# Minibinder mutations against an anti-sigma factor antagonist

This site on an anti-sigma factor antagonist from Pseudomonadota posed a mixed chemical problem. Its helices presented leucine, isoleucine, methionine and phenylalanine among serines, a histidine and several basic residues. A binder had to cover the nonpolar surface while accommodating polar groups that are costly to remove from water.

Target sequence: MNLPTREQAGVLIVSVSGRIDHNASEEFTKALEPLLDRCAKGCPALLLDFSGVDYISSAGLRVLMLASRRSKVQQGVFAIAALQPMVQEVFAISRFNLIVPCYISVDAACRVIGA

Starting minibinder, 94 residues: SLTPKERKQQLEFFADDIEFLIGILEYGPTDDELYRYIFKTLDKVKANVESVREDVEKALKLRGEPDPKKKLERVLELQRKILKKLKKEAAEIN

In silico complex, binder last:
């Protein structure tokens, strides 16, 4: 799984795309690990741009939950932006949107969590 | 009817669901809507997996539990038991 990155307003932005199902979850975990290593106190916020994600399973949500927990232990900032409507519904039903900050767009997120 | 491969996948997806919901309860805020979602998920698992029927029925009785600390602890305990049984049953299919 390839996770292109860029920096905007002091935020490390990671582009995620496609289906994050049971089969993709291990690759997603492995691809996120080096980015999470850097999500700590005094480091840039880590923002996942979900604009390209059209499906997520419970296994995929668990990857995000563990990422969020790790970032809190490290005193880093972890957030998600630009959820497509169907994925947004899954987040809301599971209450996952109450655990991880979600923003309507990357620009909106950067205004809040950026430097 | 499900092939053994399809049954194994079904059990693994149920286990994924339960494992995620355990995590949410452990680390996130709780409310009646989250419990409703958990109990709906457990009902679906019970309808498909006989080995966890009794544990799910015990968990569903906690809908009316007024003590939020007791409810949280018991629902987590039963979800962990259900998860263990789901994983064991899935692993036995080869």
């Amino acid at each position: 799984m390839n996770l292109p990155t860029r920096e905007q307003a002091g935020v490390l932005i990671v582009s995620v795309s496609g289906r994050i199902d049971h089969n993709a979850s291990e690759e997603f975990t492995k691809a996120l690990e080096p980015l999470l290593d850097r999500c700590a106190k005094g480091c840039p916020a880590l923002l996942l741009d979900f604009s390209g994600v059209d499906y997520i399973s419970s296994a995929g949500l668990r990857v995000l939950m563990l990422a969020s927990r790790r970032s809190k232990v490290q005193q880093g900032v972890f957030a998600i932006a630009a959820l497509q409507p169907m994925v947004q519904e899954v987040f809301a039903i599971s209450r996952f949107n109450l655990i991880v900050p979600c923003y309507i767009s990357v620009d909106a997120a950067c205004r809040v969590i950026g430097a | 009817s499900l092939t053994p491969k399809e049954r194994k996948q079904q059990l693994e997806f149920f286990a994924d669901d339960i494992e995620f919901l355990i995590g949410i309860l452990e680390y996130g805020p709780t409310d009646d809507e989250l419990y409703r979602y958990i109990f709906k998920t457990l009902d679906k698992v019970k309808a498909n997996v006989e080995s966890v029927r009794e544990d799910v029925e015990k968990a569903l009785k906690l809908r009316g539990e007024p003590d939020p600390k007791k409810k949280l602890e018991r629902v987590l305990e039963l979800q962990r038991k259900i998860l263990k049984k789901l994983k064991k049953e899935a692993a036995e299919i080869n």

All structures and binding effects here were computed, not measured, and may be mistaken. Each trial was compared with the parent sequence, the best design up to that point. Target residues are labelled as such; all others belong to the binder.

## 1. F13E

F13E, in helix 1, gave a predicted gain and was kept. Phenylalanine had rested against target H22, whereas glutamate only grazed it. A polar side chain may have suited this spot better than an aromatic ring, although the contacts alone did not explain the gain.

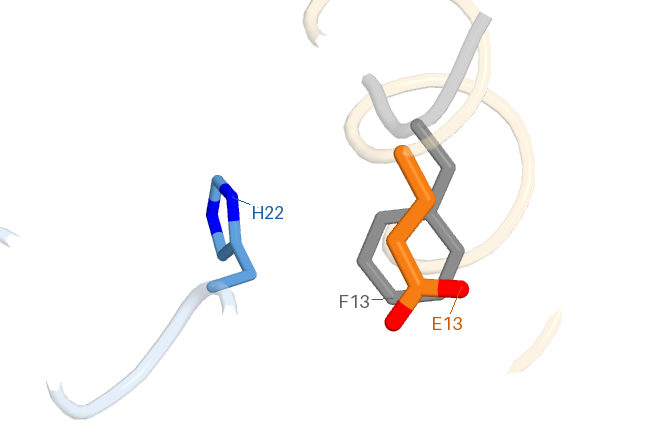
F13E beside target H22, with the old side chain gray, the new one orange and target residues blue. Only one of the repeated predictions is pictured each time, with dashes for its possible hydrogen bonds; the discussion ignores those that don't recur across predictions.

## 2. L34G

L34G, in helix 2, raised predicted affinity and joined the parent sequence. Leucine had packed against R95 in a target loop, which glycine scarcely reached. Contacts of F20 with target R62 and I24 with target M65 also disappeared, leaving the benefit unexplained.

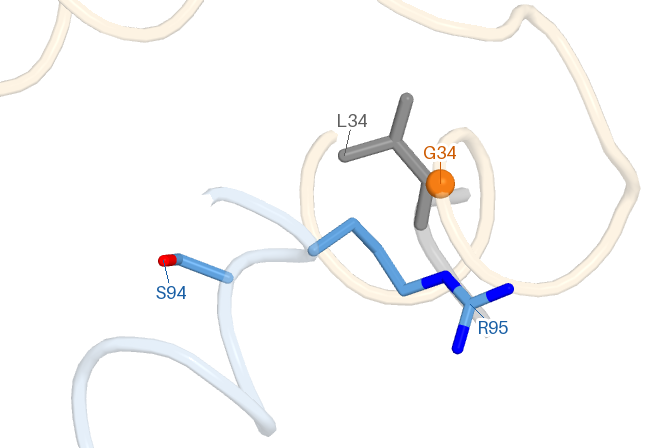
L34G with target S94 and R95.

## 3. I24L and E33K

Together, I24L and E33K produced a predicted gain, and both were carried forward. In helix 1, L24 settled against target M65, which isoleucine had only brushed. In helix 2, K33 still lay along target R95 but brought a like charge close. Better nonpolar packing may have outweighed repulsion, though neither mutation was tested alone.

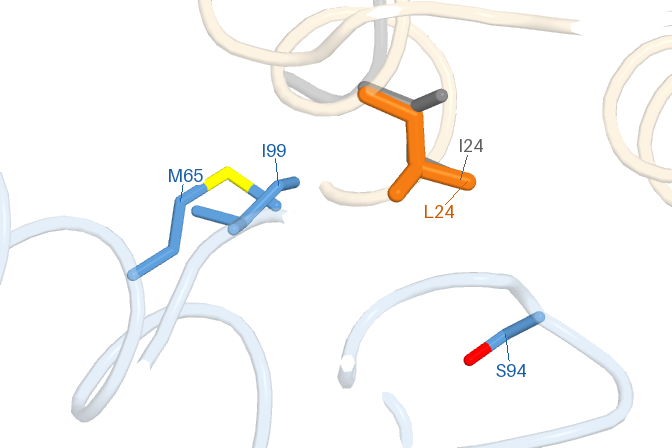
I24L with target M65, S94 and I99.

## 4. G28L

G28L, in the loop after helix 1, gave a predicted loss and was set aside. Glycine had hardly met target I99, while leucine packed against target L98 and I99. However, E13 lost its packing with target H22, as did K33 with target R95, possibly offsetting the added nonpolar contact.

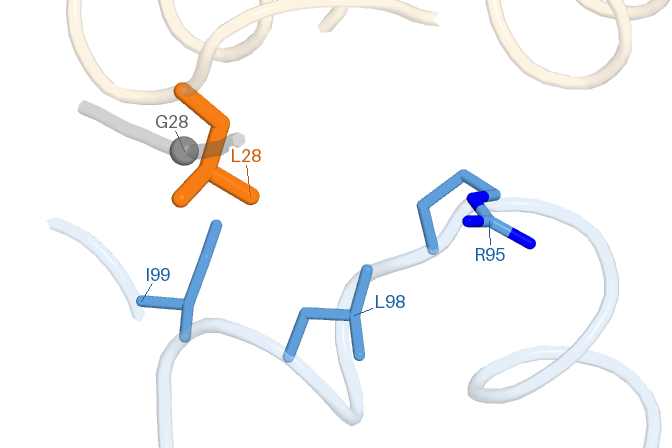
G28L with target R95, L98 and I99.

## 5. Y37S

With Y37S in helix 2, predicted affinity was much lower, so tyrosine stayed. Its ring had covered target I93 and S94, whereas serine made no lasting contact. Serine retained a hydroxyl but probably lacked the reach and surface to replace the ring.

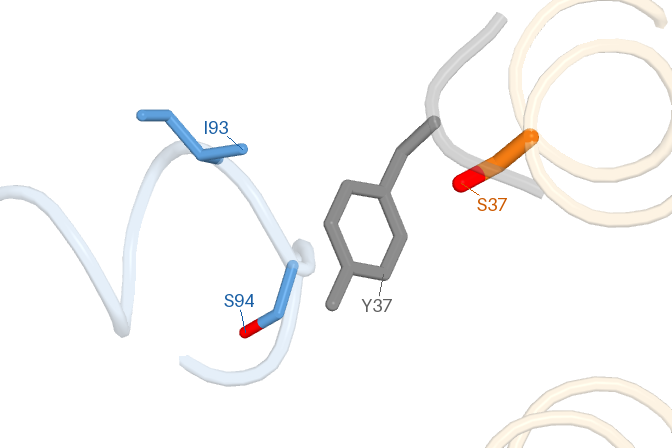
Y37S with target I93 and S94.

## 6. R74K

R74K left predicted affinity about the same and was not adopted. Neither side chain at this helix 4 position made steady contact with the target, and the exchange preserved the positive charge, consistent with a neutral result.

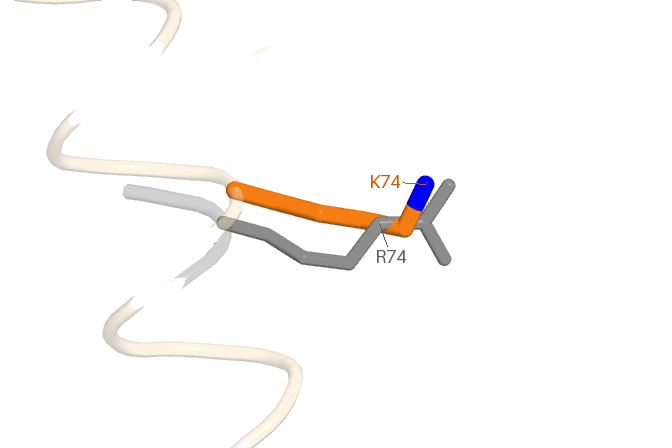
R74K, with no target residue close enough to draw.

## 7. F20H

F20H, in helix 1, caused a large predicted loss and was dropped. Phenylalanine had nestled among target L61, M65, S94 and F96. Histidine touched target S58, L61 and S94 but gave up the methionine and phenylalanine. Its smaller, more polar ring presumably matched this hydrophobic patch poorly.

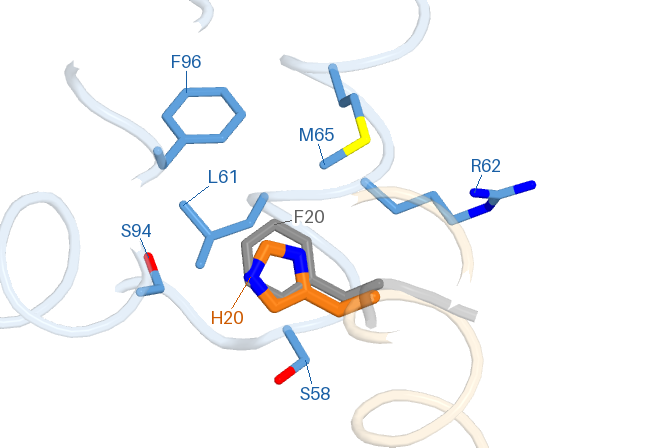
F20H with target S58, L61, R62, M65, S94 and F96.

## 8. F20Y and G28L

Pairing F20Y with G28L brought a predicted gain, and both entered the parent sequence. Y20 preserved the ring's packing and added a hydrogen bond to the backbone of target S94, while L28 met target L98. Elsewhere, E26 formed a salt bridge with target R69, Y27 reached target I99, and L24 eased away from target M65.

Because G28L alone had lowered predicted affinity in the same parent, the comparison pointed to F20Y. Tyrosine plausibly satisfied a polar backbone group without sacrificing nonpolar coverage.

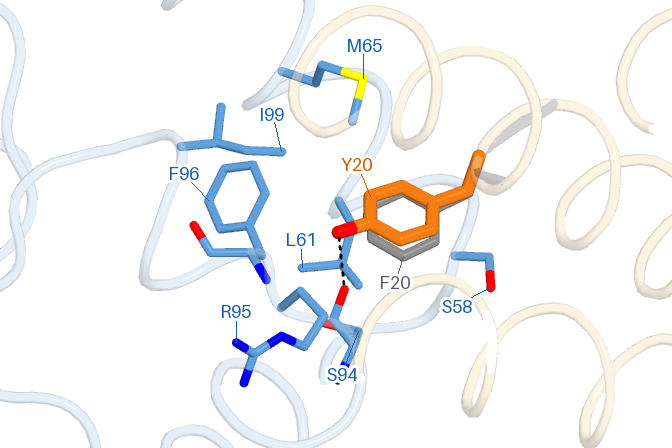
F20Y with target residues including L61, M65, S94 and F96.

## 9. Y27L

After Y27L, at the end of helix 1, predicted affinity was essentially unchanged, and Y27 remained. Leucine preserved the contacts with target M65 and I99 and added one with target R69. An aliphatic side chain could apparently stand in for the ring here.

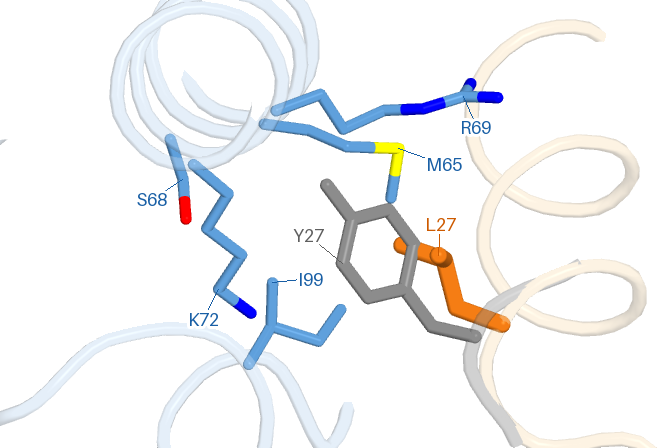
Y27L with target M65, S68, R69, K72 and I99.

## 10. Y20F and G23D

Y20F with G23D, both in helix 1, led to a large predicted loss; neither was kept. F20 still packed broadly but could not hydrogen-bond to the target S94 backbone. Where glycine had skimmed target M65, D23 pressed against it and formed a salt bridge with target R62, while E26 lost its bridge to target R69. The missing hydroxyl and a charge beside methionine could both have contributed.

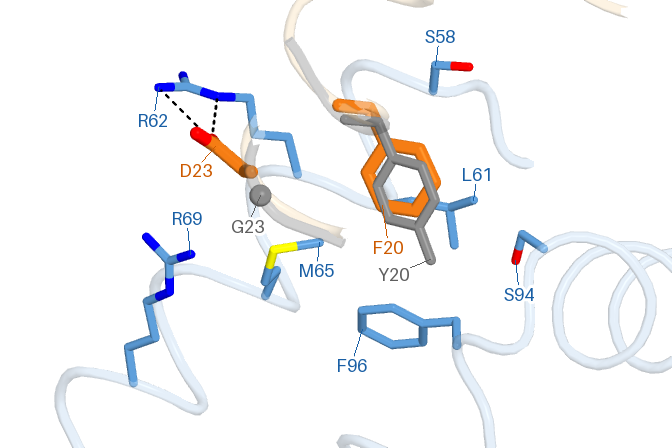
Y20F and G23D with target residues including R62, M65, R69 and S94.

## 11. Y27H and R74E

Y27H and R74E together lowered predicted affinity sharply and were discarded. H27 stayed against target M65 but exchanged target I99 for target R69, and the E26 salt bridge disappeared. Position 74 remained off the interface. Poorer nonpolar packing was a plausible cause, but an indirect effect of the charge reversal could not be excluded.

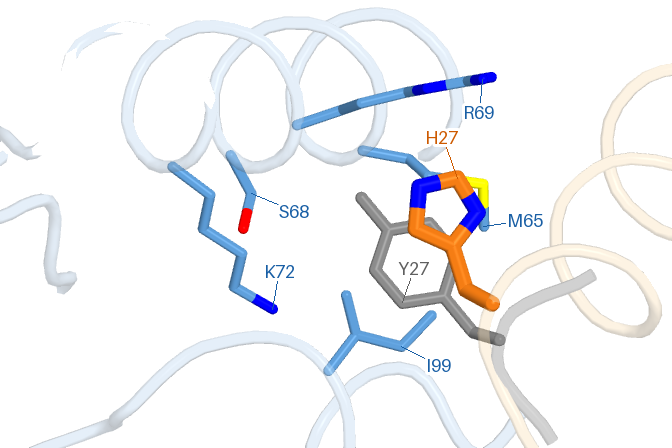
Y27H with target M65, S68, R69, K72 and I99.

## 12. E19L

E19L, in helix 1, made no appreciable difference to predicted affinity, so the parent sequence stood. Leucine lost glutamate's salt bridge with target R62 but still lay against that arginine. The ion pair may have added little, as is common where water competes for the charges.

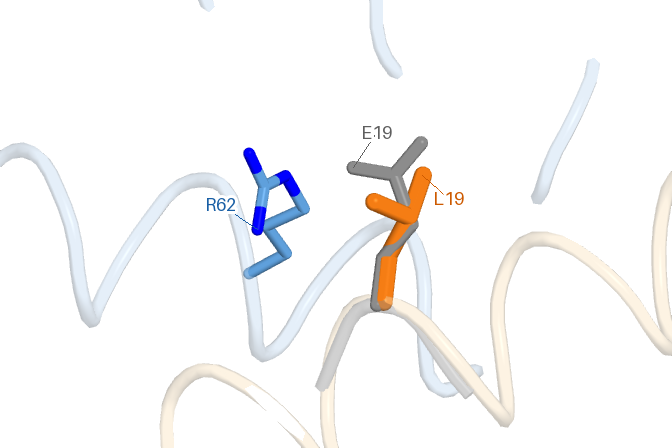
E19L with target R62.

## 13. Y20S

Y20S resulted in a large predicted loss and was rejected. The binder could not be placed reliably on the target, so there were no new contacts to interpret. Serine was probably too short to reproduce either tyrosine's packing or its backbone hydrogen bond.

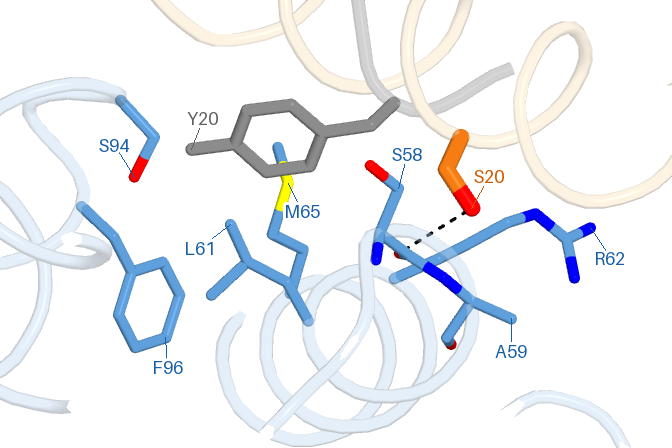
Y20S with target residues including L61, M65, S94 and F96.

## 14. L24Y

With L24Y, predicted affinity fell steeply, and leucine was retained. L24 had lightly touched target M65, S94, R95 and I99. Tyrosine packed against and hydrogen-bonded to target R95, but K33 left that arginine and E26 lost its salt bridge. The larger ring may have disturbed the surrounding fit despite the new hydrogen bond.

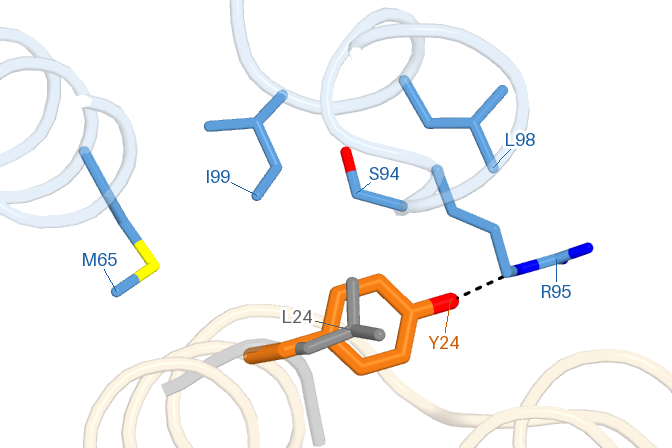
L24Y with target M65, S94, R95, L98 and I99.

## 15. K33H and Y37Q

The helix 2 mutations K33H and Y37Q gave a large predicted loss and were not retained. H33 stayed against target R95 without lysine's like charge, while Q37 made only glancing contact with target I93, S94 and R95. Losing the ring's packing would fit the Y37S result, though this trial did not separate the mutations.

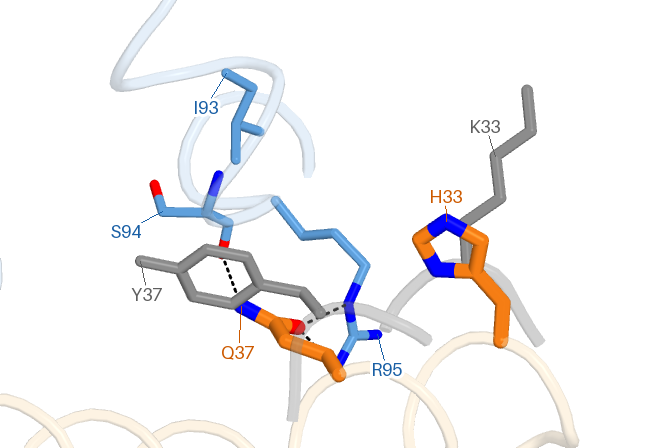
Y37Q and K33H with target I93, S94 and R95.

## 16. D16A and K33T

Combining D16A with K33T left predicted affinity far below that of the parent sequence, which was kept. In helix 1, A16 still touched target A59 but lost aspartate's hydrogen bond to target H22 and its packing with target S58. T33 scarcely reached target R95. Either change could have mattered.

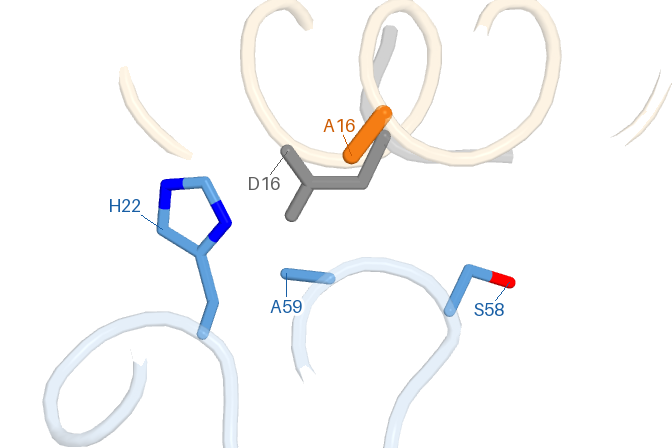
D16A with target H22, S58 and A59.

## 17. G23W and G34W

G23W plus G34W produced a large predicted loss, and both glycines stayed. They had sat just within reach of target M65 and R95, respectively, and the mutant had no dependable binding arrangement. Bulky indole rings may have crowded the interface at either position or both.

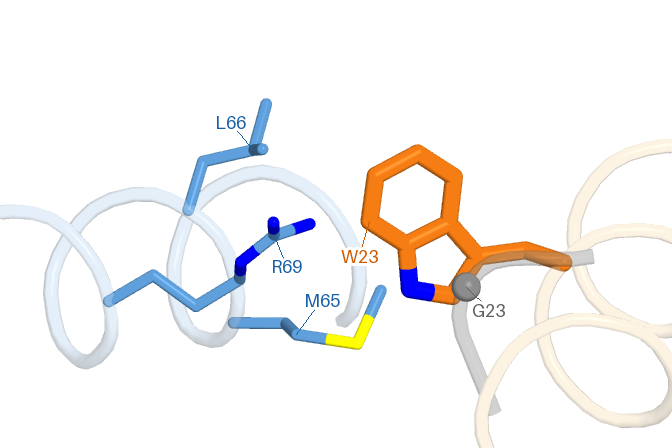
G23W with target M65, L66 and R69.

## 18. D16N

D16N made predicted affinity much lower and was not carried forward. Asparagine preserved the hydrogen bond to target H22 and the contact with target A59, but no longer packed against target S58. Since the side chains are similar in size, the result suggested that negative charge mattered here, near target H22 and R62.

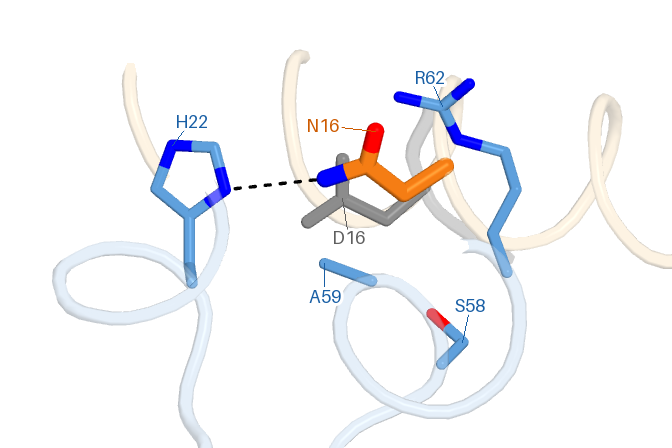
D16N with target H22, S58, A59 and R62.

## 19. D16L and Y20T

D16L and Y20T together incurred a large predicted loss, leaving the parent sequence unchanged. No reliable complex emerged. The pair removed both the carboxylate beside target H22 and the ring against target L61, M65 and F96, so the loss agreed with earlier trials but could not be assigned to one mutation.

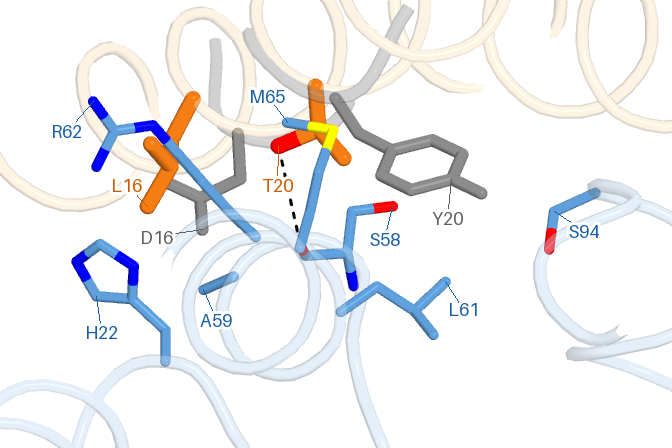
Y20T and D16L with target residues including H22, S58, L61, M65 and S94.

## The final design and what the predictions favored

The best design came from trial 8 and carried F13E, F20Y, I24L, G28L, E33K and L34G. Its predicted affinity was far higher than that of the start, and its interface was modelled with confidence.

Final sequence: SLTPKERKQQLEEFADDIEYLIGLLEYLPTDDKGYRYIFKTLDKVKANVESVREDVEKALKLRGEPDPKKKLERVLELQRKILKKLKKEAAEIN

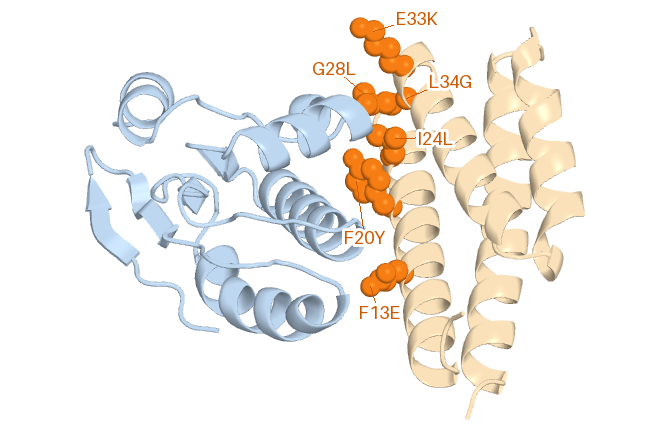
The final complex, with the target pale blue, the binder pale orange and side chains that differ from the start as orange spheres.

The predictions favored an interface built around binder positions 16, 20 and 37. Position 20 did best with tyrosine, which covered target L61, M65 and F96 and hydrogen-bonded to the target S94 backbone. Position 37 favored its aromatic ring over target I93 and S94, and position 16 favored aspartate beside target H22 and S58.

Around these, position 27 accepted tyrosine or leucine, and the E19 salt bridge appeared dispensable. Glutamate was preferred to phenylalanine at 13, and glycine to leucine at 34. D17, E26 and D31 made polar contacts with target S58, R69 and R95, respectively, but were never mutated.

The predictions argued against smaller polar side chains at 20 or 37, a neutral residue at 16, and tyrosine at 24. On the weaker evidence of paired mutations, they also disfavored histidine at 27, aspartate at 23, and tryptophan at 23 and 34.